Target, the response regulator receiver domain protein (CheY) of Rhodospirillum rubrum: MFPSIPRPPSKPPAVLVVEDDPIIGLDLCETFTDLGYVSIHNATSASQALSILETQPIALAVLDYVLERGATSLPVADTLLVRSIPYLFITGVSDYDGFGKGIPFRHATAPRIEKPFVPTTLKATLLLLLRGRPHLLPAAGTTLE

Starting antibody Fv: VH: EVKLEESGGGLVQPGGSMKLSCAASGFTFALAIVDWVRQSPEKGLEWVAEILKYPPSYAIHYAESVKGRFTVSRDDSKSSVYLQMNSLRAEDTGIYYCSGGIAKYWGQGTLVTVSA VL: QVVLTQSPGIMSASPGEKVTITCSASSSLVEMYWFQQKPGTSPKLWIYSVDFLQSGVPARFRGSGSGTSYSLTISRMEAEDAATYYCQQGFTLPYTFGGGTKLEIK

Backbone model:
Amino acid sequence: MFPSIPRPPSKPPAVLVVEDDPIIGLDLCETFTDLGYVSIHNATSASQALSILETQPIALAVLDYVLERGATSLPVADTLLVRSIPYLFITGVSDYDGFGKGIPFRHATAPRIEKPFVPTTLKATLLLLLRGRPHLLPAAGTTLE
Amino acid sequence: EVKLEESGGGLVQPGGSMKLSCAASGFTFALAIVDWVRQSPEKGLEWVAEILKYPPSYAIHYAESVKGRFTVSRDDSKSSVYLQMNSLRAEDTGIYYCSGGIAKYWGQGTLVTVSA
Amino acid sequence: QVVLTQSPGIMSASPGEKVTITCSASSSLVEMYWFQQKPGTSPKLWIYSVDFLQSGVPARFRGSGSGTSYSLTISRMEAEDAATYYCQQGFTLPYTFGGGTKLEIK
Repeated sequence: MFPSIPRPPSKPPAVLVVEDDPIIGLDLCETFTDLGYVSIHNATSASQALSILETQPIALAVLDYVLERGATSLPVADTLLVRSIPYLFITGVSDYDGFGKGIPFRHATAPRIEKPFVPTTLKATLLLLLRGRPHLLPAAGTTLE
Repeated sequence: EVKLEESGGGLVQPGGSMKLSCAASGFTFALAIVDWVRQSPEKGLEWVAEILKYPPSYAIHYAESVKGRFTVSRDDSKSSVYLQMNSLRAEDTGIYYCSGGIAKYWGQGTLVTVSA
Repeated sequence: QVVLTQSPGIMSASPGEKVTITCSASSSLVEMYWFQQKPGTSPKLWIYSVDFLQSGVPARFRGSGSGTSYSLTISRMEAEDAATYYCQQGFTLPYTFGGGTKLEIK
């Protein structure tokens, strides 16, 4: 039997955005704000993201896979996977140029959105990602802006 | 504290069967991804199999050398993962480790000896 | 499958000496793991995702590399660092380990 006791939200769900481009990062944070999220943390590196995960109760994450200087958000994705925190990837067109630059198989079920994207694509992907986890959606009435 | 403990190793003849267990205690998210790794003097460390929690089911992968002979399973109510080994060969001899949390946690290992 | 070739197989270093252990991959990777193993014990995760130190690993250790070339560096060798070090890739199936580098103290 599924648990019948809802998990009442004492705090709004916190979102982690991992994006090293400050313009794209701001746009993602504004998109989450427009969807009704009020607790949004942006990290510009895997190290900063891991620090946020250790200190903040992150409920879901959006990860740009390829970061500056050949780094990836893979260690962040691994932490999210192990902790069962829902996440998705935002990818650039060049992220799939040849030679096994893809995301490792253990992350194959995480949704992937190509940049550039429109906010409705992110919203639709979040609804699929969070099915069965309605407590991670933003509060009703503020999400439709 | 998270601990992993392997059990079930021992001496077995070629062609025989054996079932290894990996029990987790403490914080059980270590079992979201479990890998079986074996070690022998001849081949060093060798990845054997992986079970990954992929709701609503699991993804399971095997090294080619054991595919068709070994089966991974899990029992979440007992915080345990199992490795069923059939049609054992001398080259399967080694110390078998379970590893969880993407290599973060390792058991102490259990020795499997396949000898006539 | 991806073959990992470690070099050297065995080496000795005096206390305070800089140590570099290399791991070459037969195809390009995006991640590398390093393990430390002492006799009679299981492997211990030492470095993950190329250059992140596992909790409790001394700051004198560093991981680096990209593509097909990766390394583990100890800035100043200490006696407790004597162990066998293995690299491992978890990017593509089947996952593979290097043959190991036995590091001894002089």

Heavy and light chain residues carry the prefixes H: and L: and are numbered sequentially along each chain; target residues have no prefix. The site combines a helical surface, including Leu50, Pro75, Asp78, Leu81 and Val82, with a loop running through Pro104, Phe105 and Arg106. At the start, L:Glu31 forms a salt bridge with Arg106, and L:Tyr33 hydrogen bonds to Asp78.

All structures here are computer models, and every effect on binding is predicted from them rather than measured. Each design is compared with the template, the best sequence up to that point.

## Design 1

L:p.Tyr48Asp replaces a framework tyrosine that grazes Leu50 and Pro75. The design ranks worse and is dropped. It yields no reliable binding pose, but a short, charged side chain is plausibly a poor substitute for a ring beside these nonpolar residues, particularly with Asp78 nearby.

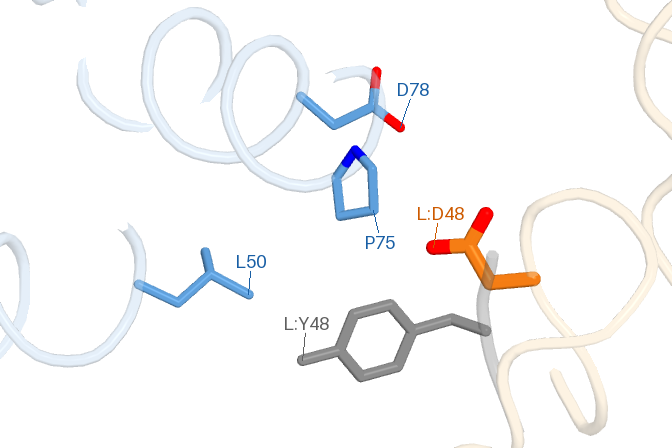
L:p.Tyr48Asp near Leu50, Pro75 and Asp78, with the old side chain gray, the new one orange and target residues blue. Each close-up shows one of several predicted models, with close polar atoms joined by dashes; the text goes by what most predictions agree on, which may be fewer bonds.

## Design 2

H:p.Ala32Leu, H:p.Ala59Val and L:p.Ser49Arg enlarge three small residues. H:Ala32 lightly contacts Leu81 and Val82, H:Ala59 rests on Phe105, and L:Ser49 lies against Pro75. The predicted effect is strongly negative, so the template stays. The complex cannot be modelled with confidence. Crowding is a reasonable explanation, although no single change can be blamed.

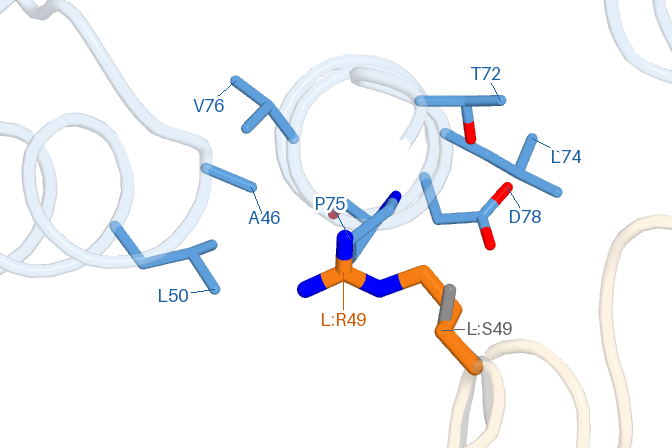
L:p.Ser49Arg, overlaid on the template's pose, near Leu50, Leu74, Pro75 and Asp78.

## Design 3

H:p.Pro56Asp alters a CDR-H2 residue with no persistent target contact. The design is superior by the score and becomes the template. The aspartate also stays clear of the target, but nearby H:Tyr54 trades its contact with Ala108 for a hydrogen bond to the Arg106 backbone. Removing the rigid proline may let the loop settle differently.

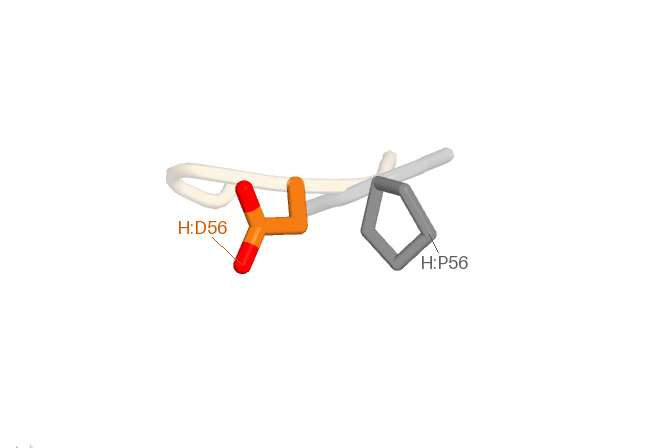
H:p.Pro56Asp, with no target residue close enough to be drawn.

## Design 4

H:p.Pro55Trp replaces the adjacent proline, which only brushes Arg133. This change is predicted to weaken binding and is not kept. The indole packs against Arg133 and L:Val30 reaches Gly102, while L:Phe52 loses Ser47. The bulky ring may shift the whole antibody, offsetting its local gain.

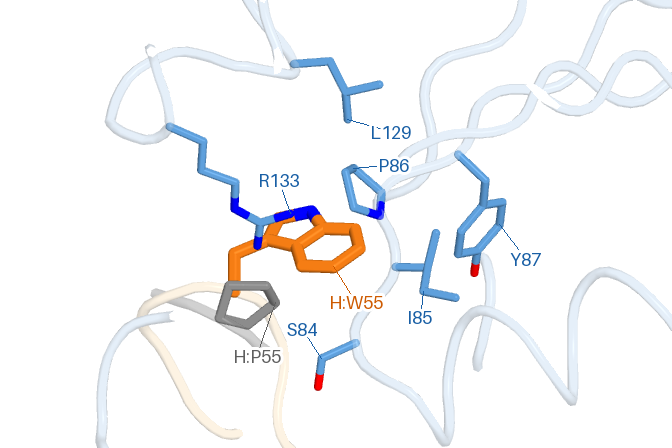
H:p.Pro55Trp beside Pro86, Tyr87, Leu129 and Arg133.

## Design 5

H:p.Gly101Ala is paired with L:p.Phe52Tyr. The glycine has marginal contact with Val82, and the phenylalanine covers Ala46, Ser47, Leu50 and Pro75. The ranking is essentially unchanged, and the template stands. H:Ala101 and H:Ala32 both pack against Val82, but L:Tyr52 keeps only Leu50 and Pro75. A gain on one patch may cancel a loss on the other.

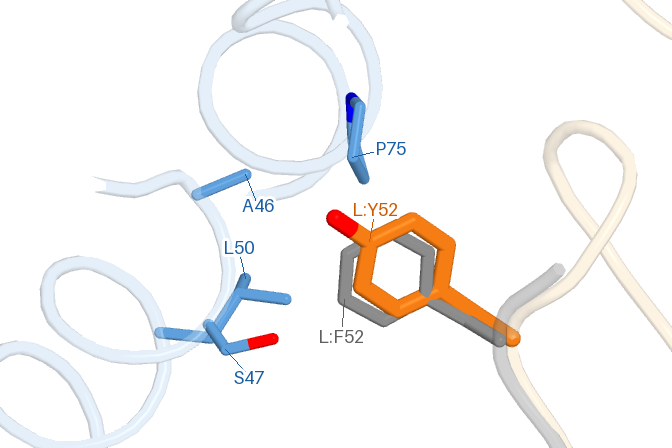
L:p.Phe52Tyr with Ala46, Ser47, Leu50 and Pro75.

## Design 6

H:p.Phe29Tyr changes a ring lying on Val82 and Arg83, and L:p.Gly90Thr changes a residue whose backbone hydrogen bonds to Arg106. The predicted effect is positive, and both changes enter the template. Each new residue preserves the old contacts, and H:Ala32 gains packing against Val82. Closer coverage of that valine may help, but the contributions of the two changes cannot be separated.

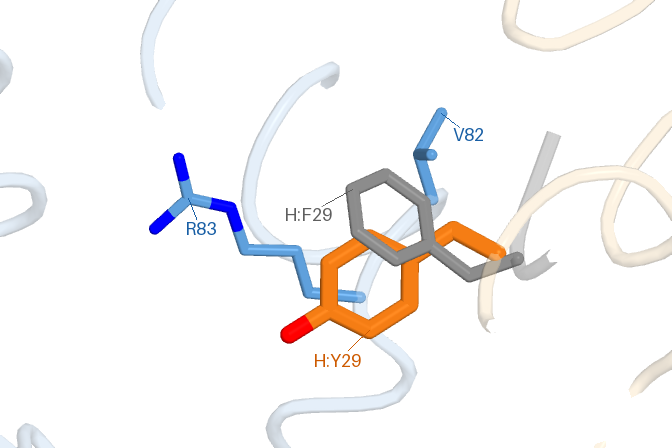
H:p.Phe29Tyr next to Val82 and Arg83.

## Design 7

H:p.Pro55Leu returns to the proline at the edge of Arg133. The predicted effect is neutral, and the proline stays. The leucine contacts Pro86 and Arg133, H:Asp56 forms a salt bridge with Arg133, H:Tyr54 reaches Tyr87, and H:Ile102 meets Arg106. However, the hydrogen bonds from H:Tyr54 to Arg106 and from L:Tyr33 to Asp78 disappear, as does L:Ser49 packing on Pro75. As with tryptophan, reaching toward Arg133 seems to cost contacts elsewhere.

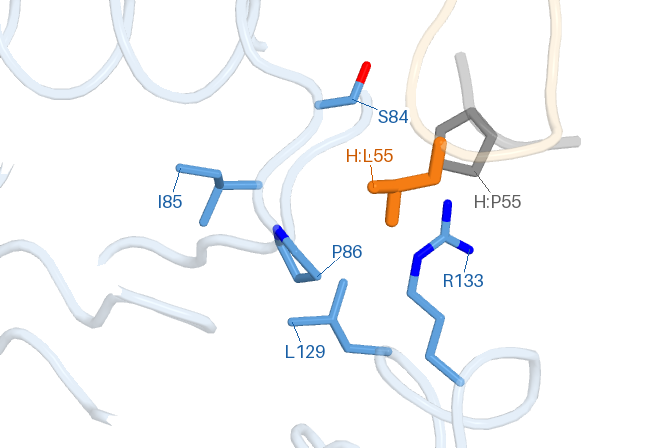
H:p.Pro55Leu near Pro86, Leu129 and Arg133.

## Design 8

H:p.Tyr54Gln, H:p.Ile102His and L:p.Thr90Gln are made together. H:Tyr54 bonds to the Arg106 backbone and lies on Thr109, H:Ile102 contacts Asp78 and Val82, and the L:Thr90 backbone bonds to Arg106. The design ranks far worse and is discarded. No dependable pose emerges. Disturbing several residues around Arg106 at once probably undermines the centre of the interface, though their individual effects are unresolved.

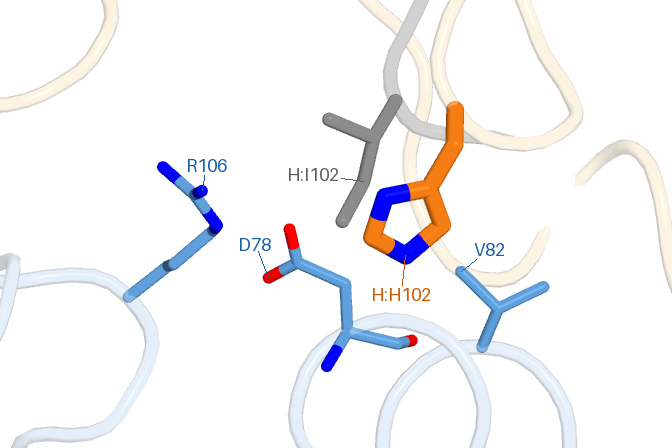
H:p.Ile102His, superimposed on the template's pose, with Asp78, Val82 and Arg106.

## Design 9

L:p.Val50Thr swaps a methyl group for a hydroxyl at a CDR-L2 position that has no stable contact with the target. The change is predicted to strengthen binding and is carried forward. The threonine likewise makes no lasting contact, while L:Val30 gains one with Gly102. The effect is presumably indirect, and the contacts do not explain it well.

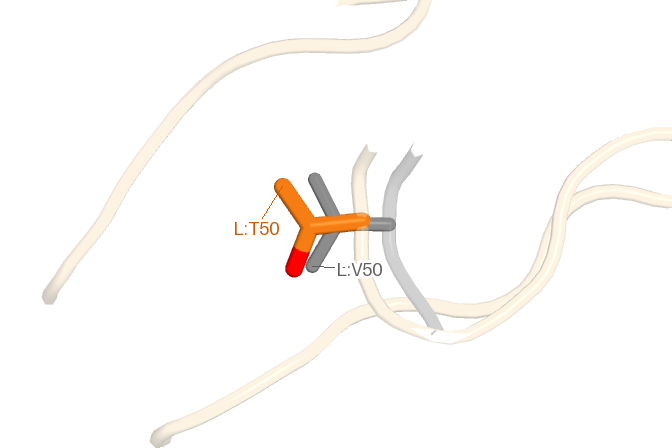
L:p.Val50Thr, with no target residue within drawing range.

## Design 10

H:p.Gly101Ala, H:p.Ala103Gly and L:p.Phe52Trp are combined. H:Gly101 skims Val82, H:Ala103 has no regular target contact, and L:Phe52 spans Ala46, Ser47, Leu50 and Pro75. This design ranks better, and all three changes pass into the template.

H:Ala101 packs against Val82 as H:Ile102 leaves it, H:Gly103 remains off the target, and L:Val30 reaches Pro104. Unlike the tyrosine in design 5, L:Trp52 retains the whole patch covered by phenylalanine. Its broad face may suit this surface, and the new glycine may help CDR-H3 accommodate the alanine, but neither change is tested alone.

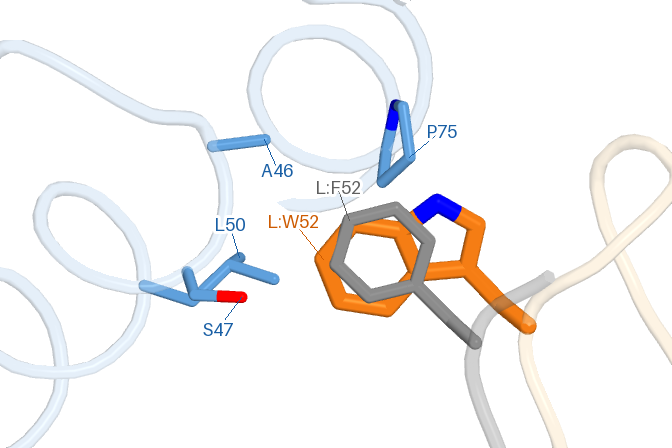
L:p.Phe52Trp against Ala46, Ser47, Leu50 and Pro75.

## Design 11

H:p.Ile102His is now tested singly, with the isoleucine lying against Asp78 and Arg106. The result is inferior by the score, so isoleucine is retained. Histidine packs against Arg106 and hydrogen bonds to it, but loses Asp78, and L:Tyr33 loses its own bond to Arg106. The ring appears to disrupt an existing polar arrangement, so its new bond brings no net benefit.

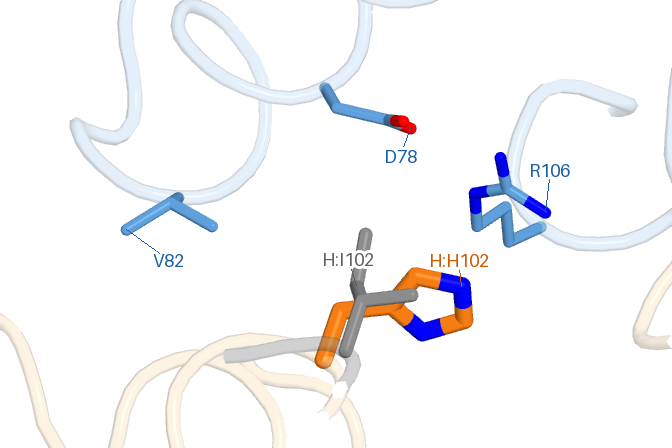
H:p.Ile102His among Asp78, Val82 and Arg106.

## Design 12

H:p.Tyr29Phe, H:p.Ile33Val and H:p.Leu52Ile are conservative changes at residues that contact, respectively, Val82 and Arg83, Leu81, and Arg106. The design is about level with the template and does not replace it. All these contacts persist, and H:Ile102 regains Val82. The positions seem to tolerate similar nonpolar side chains, and the H:Tyr29 hydroxyl is probably not essential.

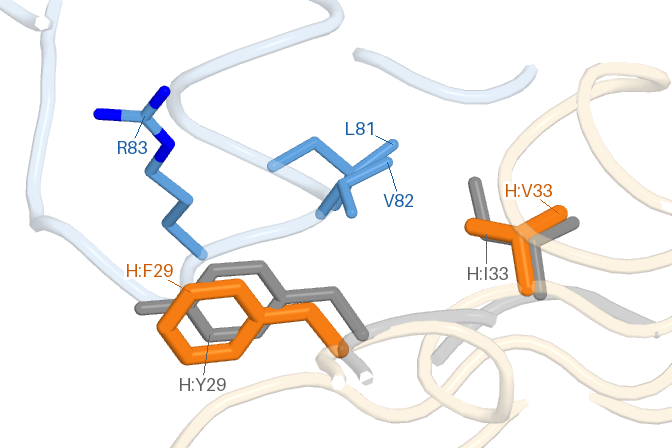
H:p.Tyr29Phe and H:p.Ile33Val with Leu81, Val82 and Arg83.

## Design 13

L:p.Tyr48Leu revisits the framework tyrosine, which now just reaches Pro75. Binding is predicted to weaken sharply, and the change is rejected. Leucine makes no consistent target contact, and L:Trp52 loses Pro75, although L:Phe91 picks up Lys101. Since both aspartate and leucine fare poorly here, charge alone cannot be the explanation. The tyrosine ring probably supports the surface that CDR-L2 presents to Pro75.

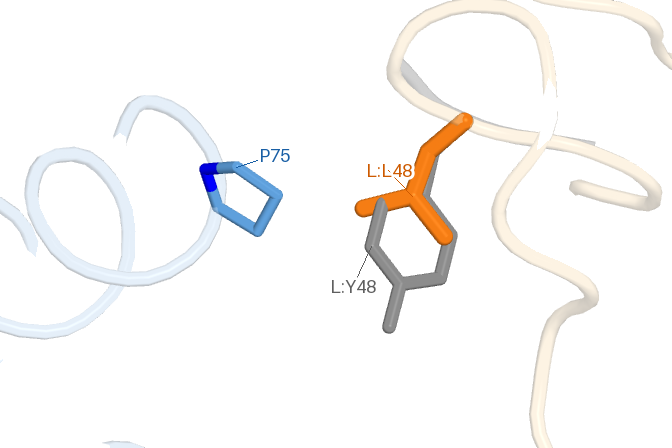
L:p.Tyr48Leu beside Pro75.

## Design 14

H:p.Ser57Thr adds a methyl group to a CDR-H2 residue without sustained target contact. The predicted effect is negligible, and the template is unchanged. Threonine makes no contact either, consistent with a small change outside the interface.

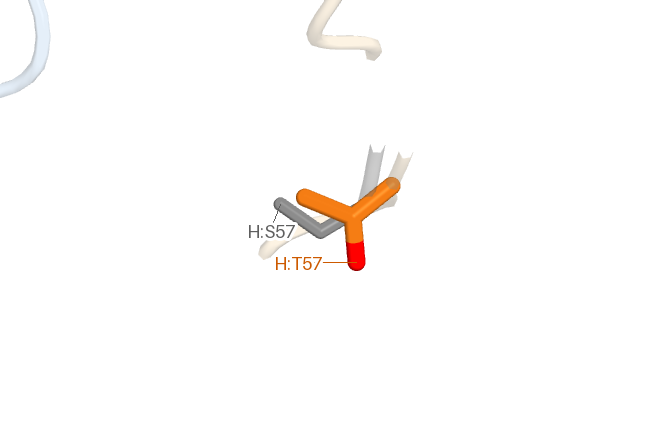
H:p.Ser57Thr, with no target residue near enough to show.

## Design 15

H:p.Tyr58Ile, H:p.Ile102Phe and L:p.Trp52Tyr are introduced together. H:Tyr58 makes no steady contact, H:Ile102 lies against Asp78 and Arg106, and L:Trp52 covers Ala46, Ser47, Leu50 and Pro75. The design ranks worse and is set aside.

H:Ile58 stays off the target, H:Phe102 adds Leu81 and Val82, and H:Ile33 gains Val82. However, L:Tyr52 holds only Pro75, L:Phe91 loses Ile103, and L:Tyr33 again loses its bond to Arg106. These light chain losses echo designs 5 and 11 and may outweigh the added packing, but the responsible change is not isolated.

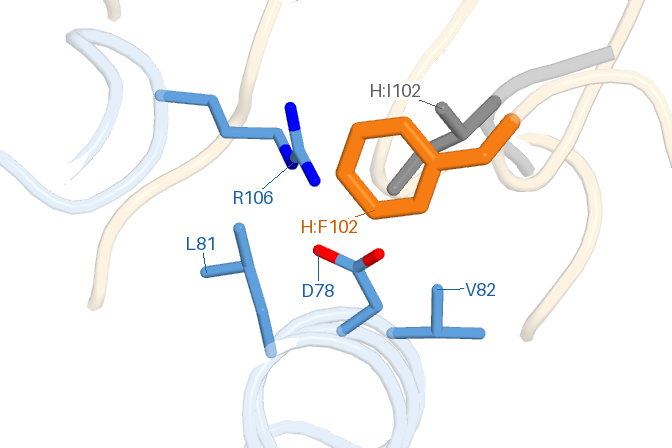
H:p.Ile102Phe with Asp78, Leu81, Val82 and Arg106.

## Final design

Design 10 is the best overall and ranks far better than the start, with a confidently predicted interface. It carries H:p.Phe29Tyr, H:p.Pro56Asp, H:p.Gly101Ala, H:p.Ala103Gly, L:p.Val50Thr, L:p.Phe52Trp and L:p.Gly90Thr.

Final sequence: VH: EVKLEESGGGLVQPGGSMKLSCAASGFTYALAIVDWVRQSPEKGLEWVAEILKYPDSYAIHYAESVKGRFTVSRDDSKSSVYLQMNSLRAEDTGIYYCSGAIGKYWGQGTLVTVSA VL: QVVLTQSPGIMSASPGEKVTITCSASSSLVEMYWFQQKPGTSPKLWIYSTDWLQSGVPARFRGSGSGTSYSLTISRMEAEDAATYYCQQTFTLPYTFGGGTKLEIK

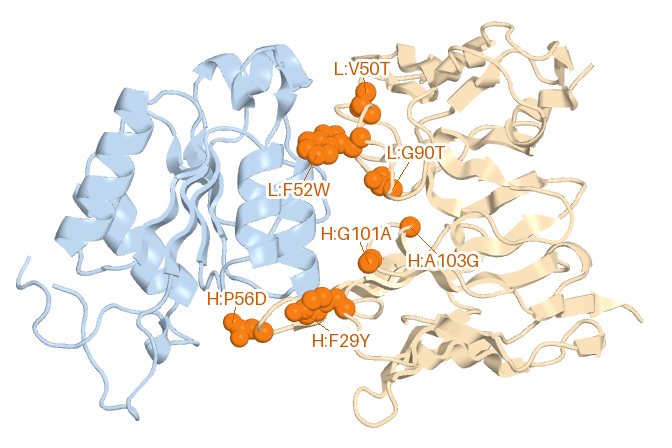
The final complex, with the target pale blue, the binder pale orange and side chains that differ from the start as orange spheres.

## What the predictions favor

The predictions favor a binder that surrounds Arg106. L:Glu31 supplies a salt bridge despite its proximity to Asp78, L:Tyr33 bonds to both Arg106 and Asp78, and L:Thr90 and H:Tyr54 add hydrogen bonds to the arginine. H:Leu52 and H:Ile102 provide aliphatic packing. Along the same target loop, L:Phe91 covers Gly102 to Pro104 and bonds backbone to backbone with Phe105, whose ring meets H:His61 and L:Leu93.

On the helical surface, the models prefer a broad aromatic residue at L:52, tryptophan in the best design, with tyrosine kept at L:48 and a small serine at L:49 beside Pro75. Leu81 and Val82 suit compact nonpolar residues at H:32, H:33 and H:101, flanked by a ring at H:29. Away from direct contact, aspartate at H:56 and threonine at L:50 each improve predicted binding.

The predictions argue against replacing L:Tyr48 with aspartate or leucine, placing a ring at H:102, or enlarging H:32, H:59 and L:49 together. Tyrosine at L:52 covers less of its patch, and larger residues at H:55 bring no predicted gain. Added contacts appear useful only when those around Arg106, Asp78 and Pro75 are preserved.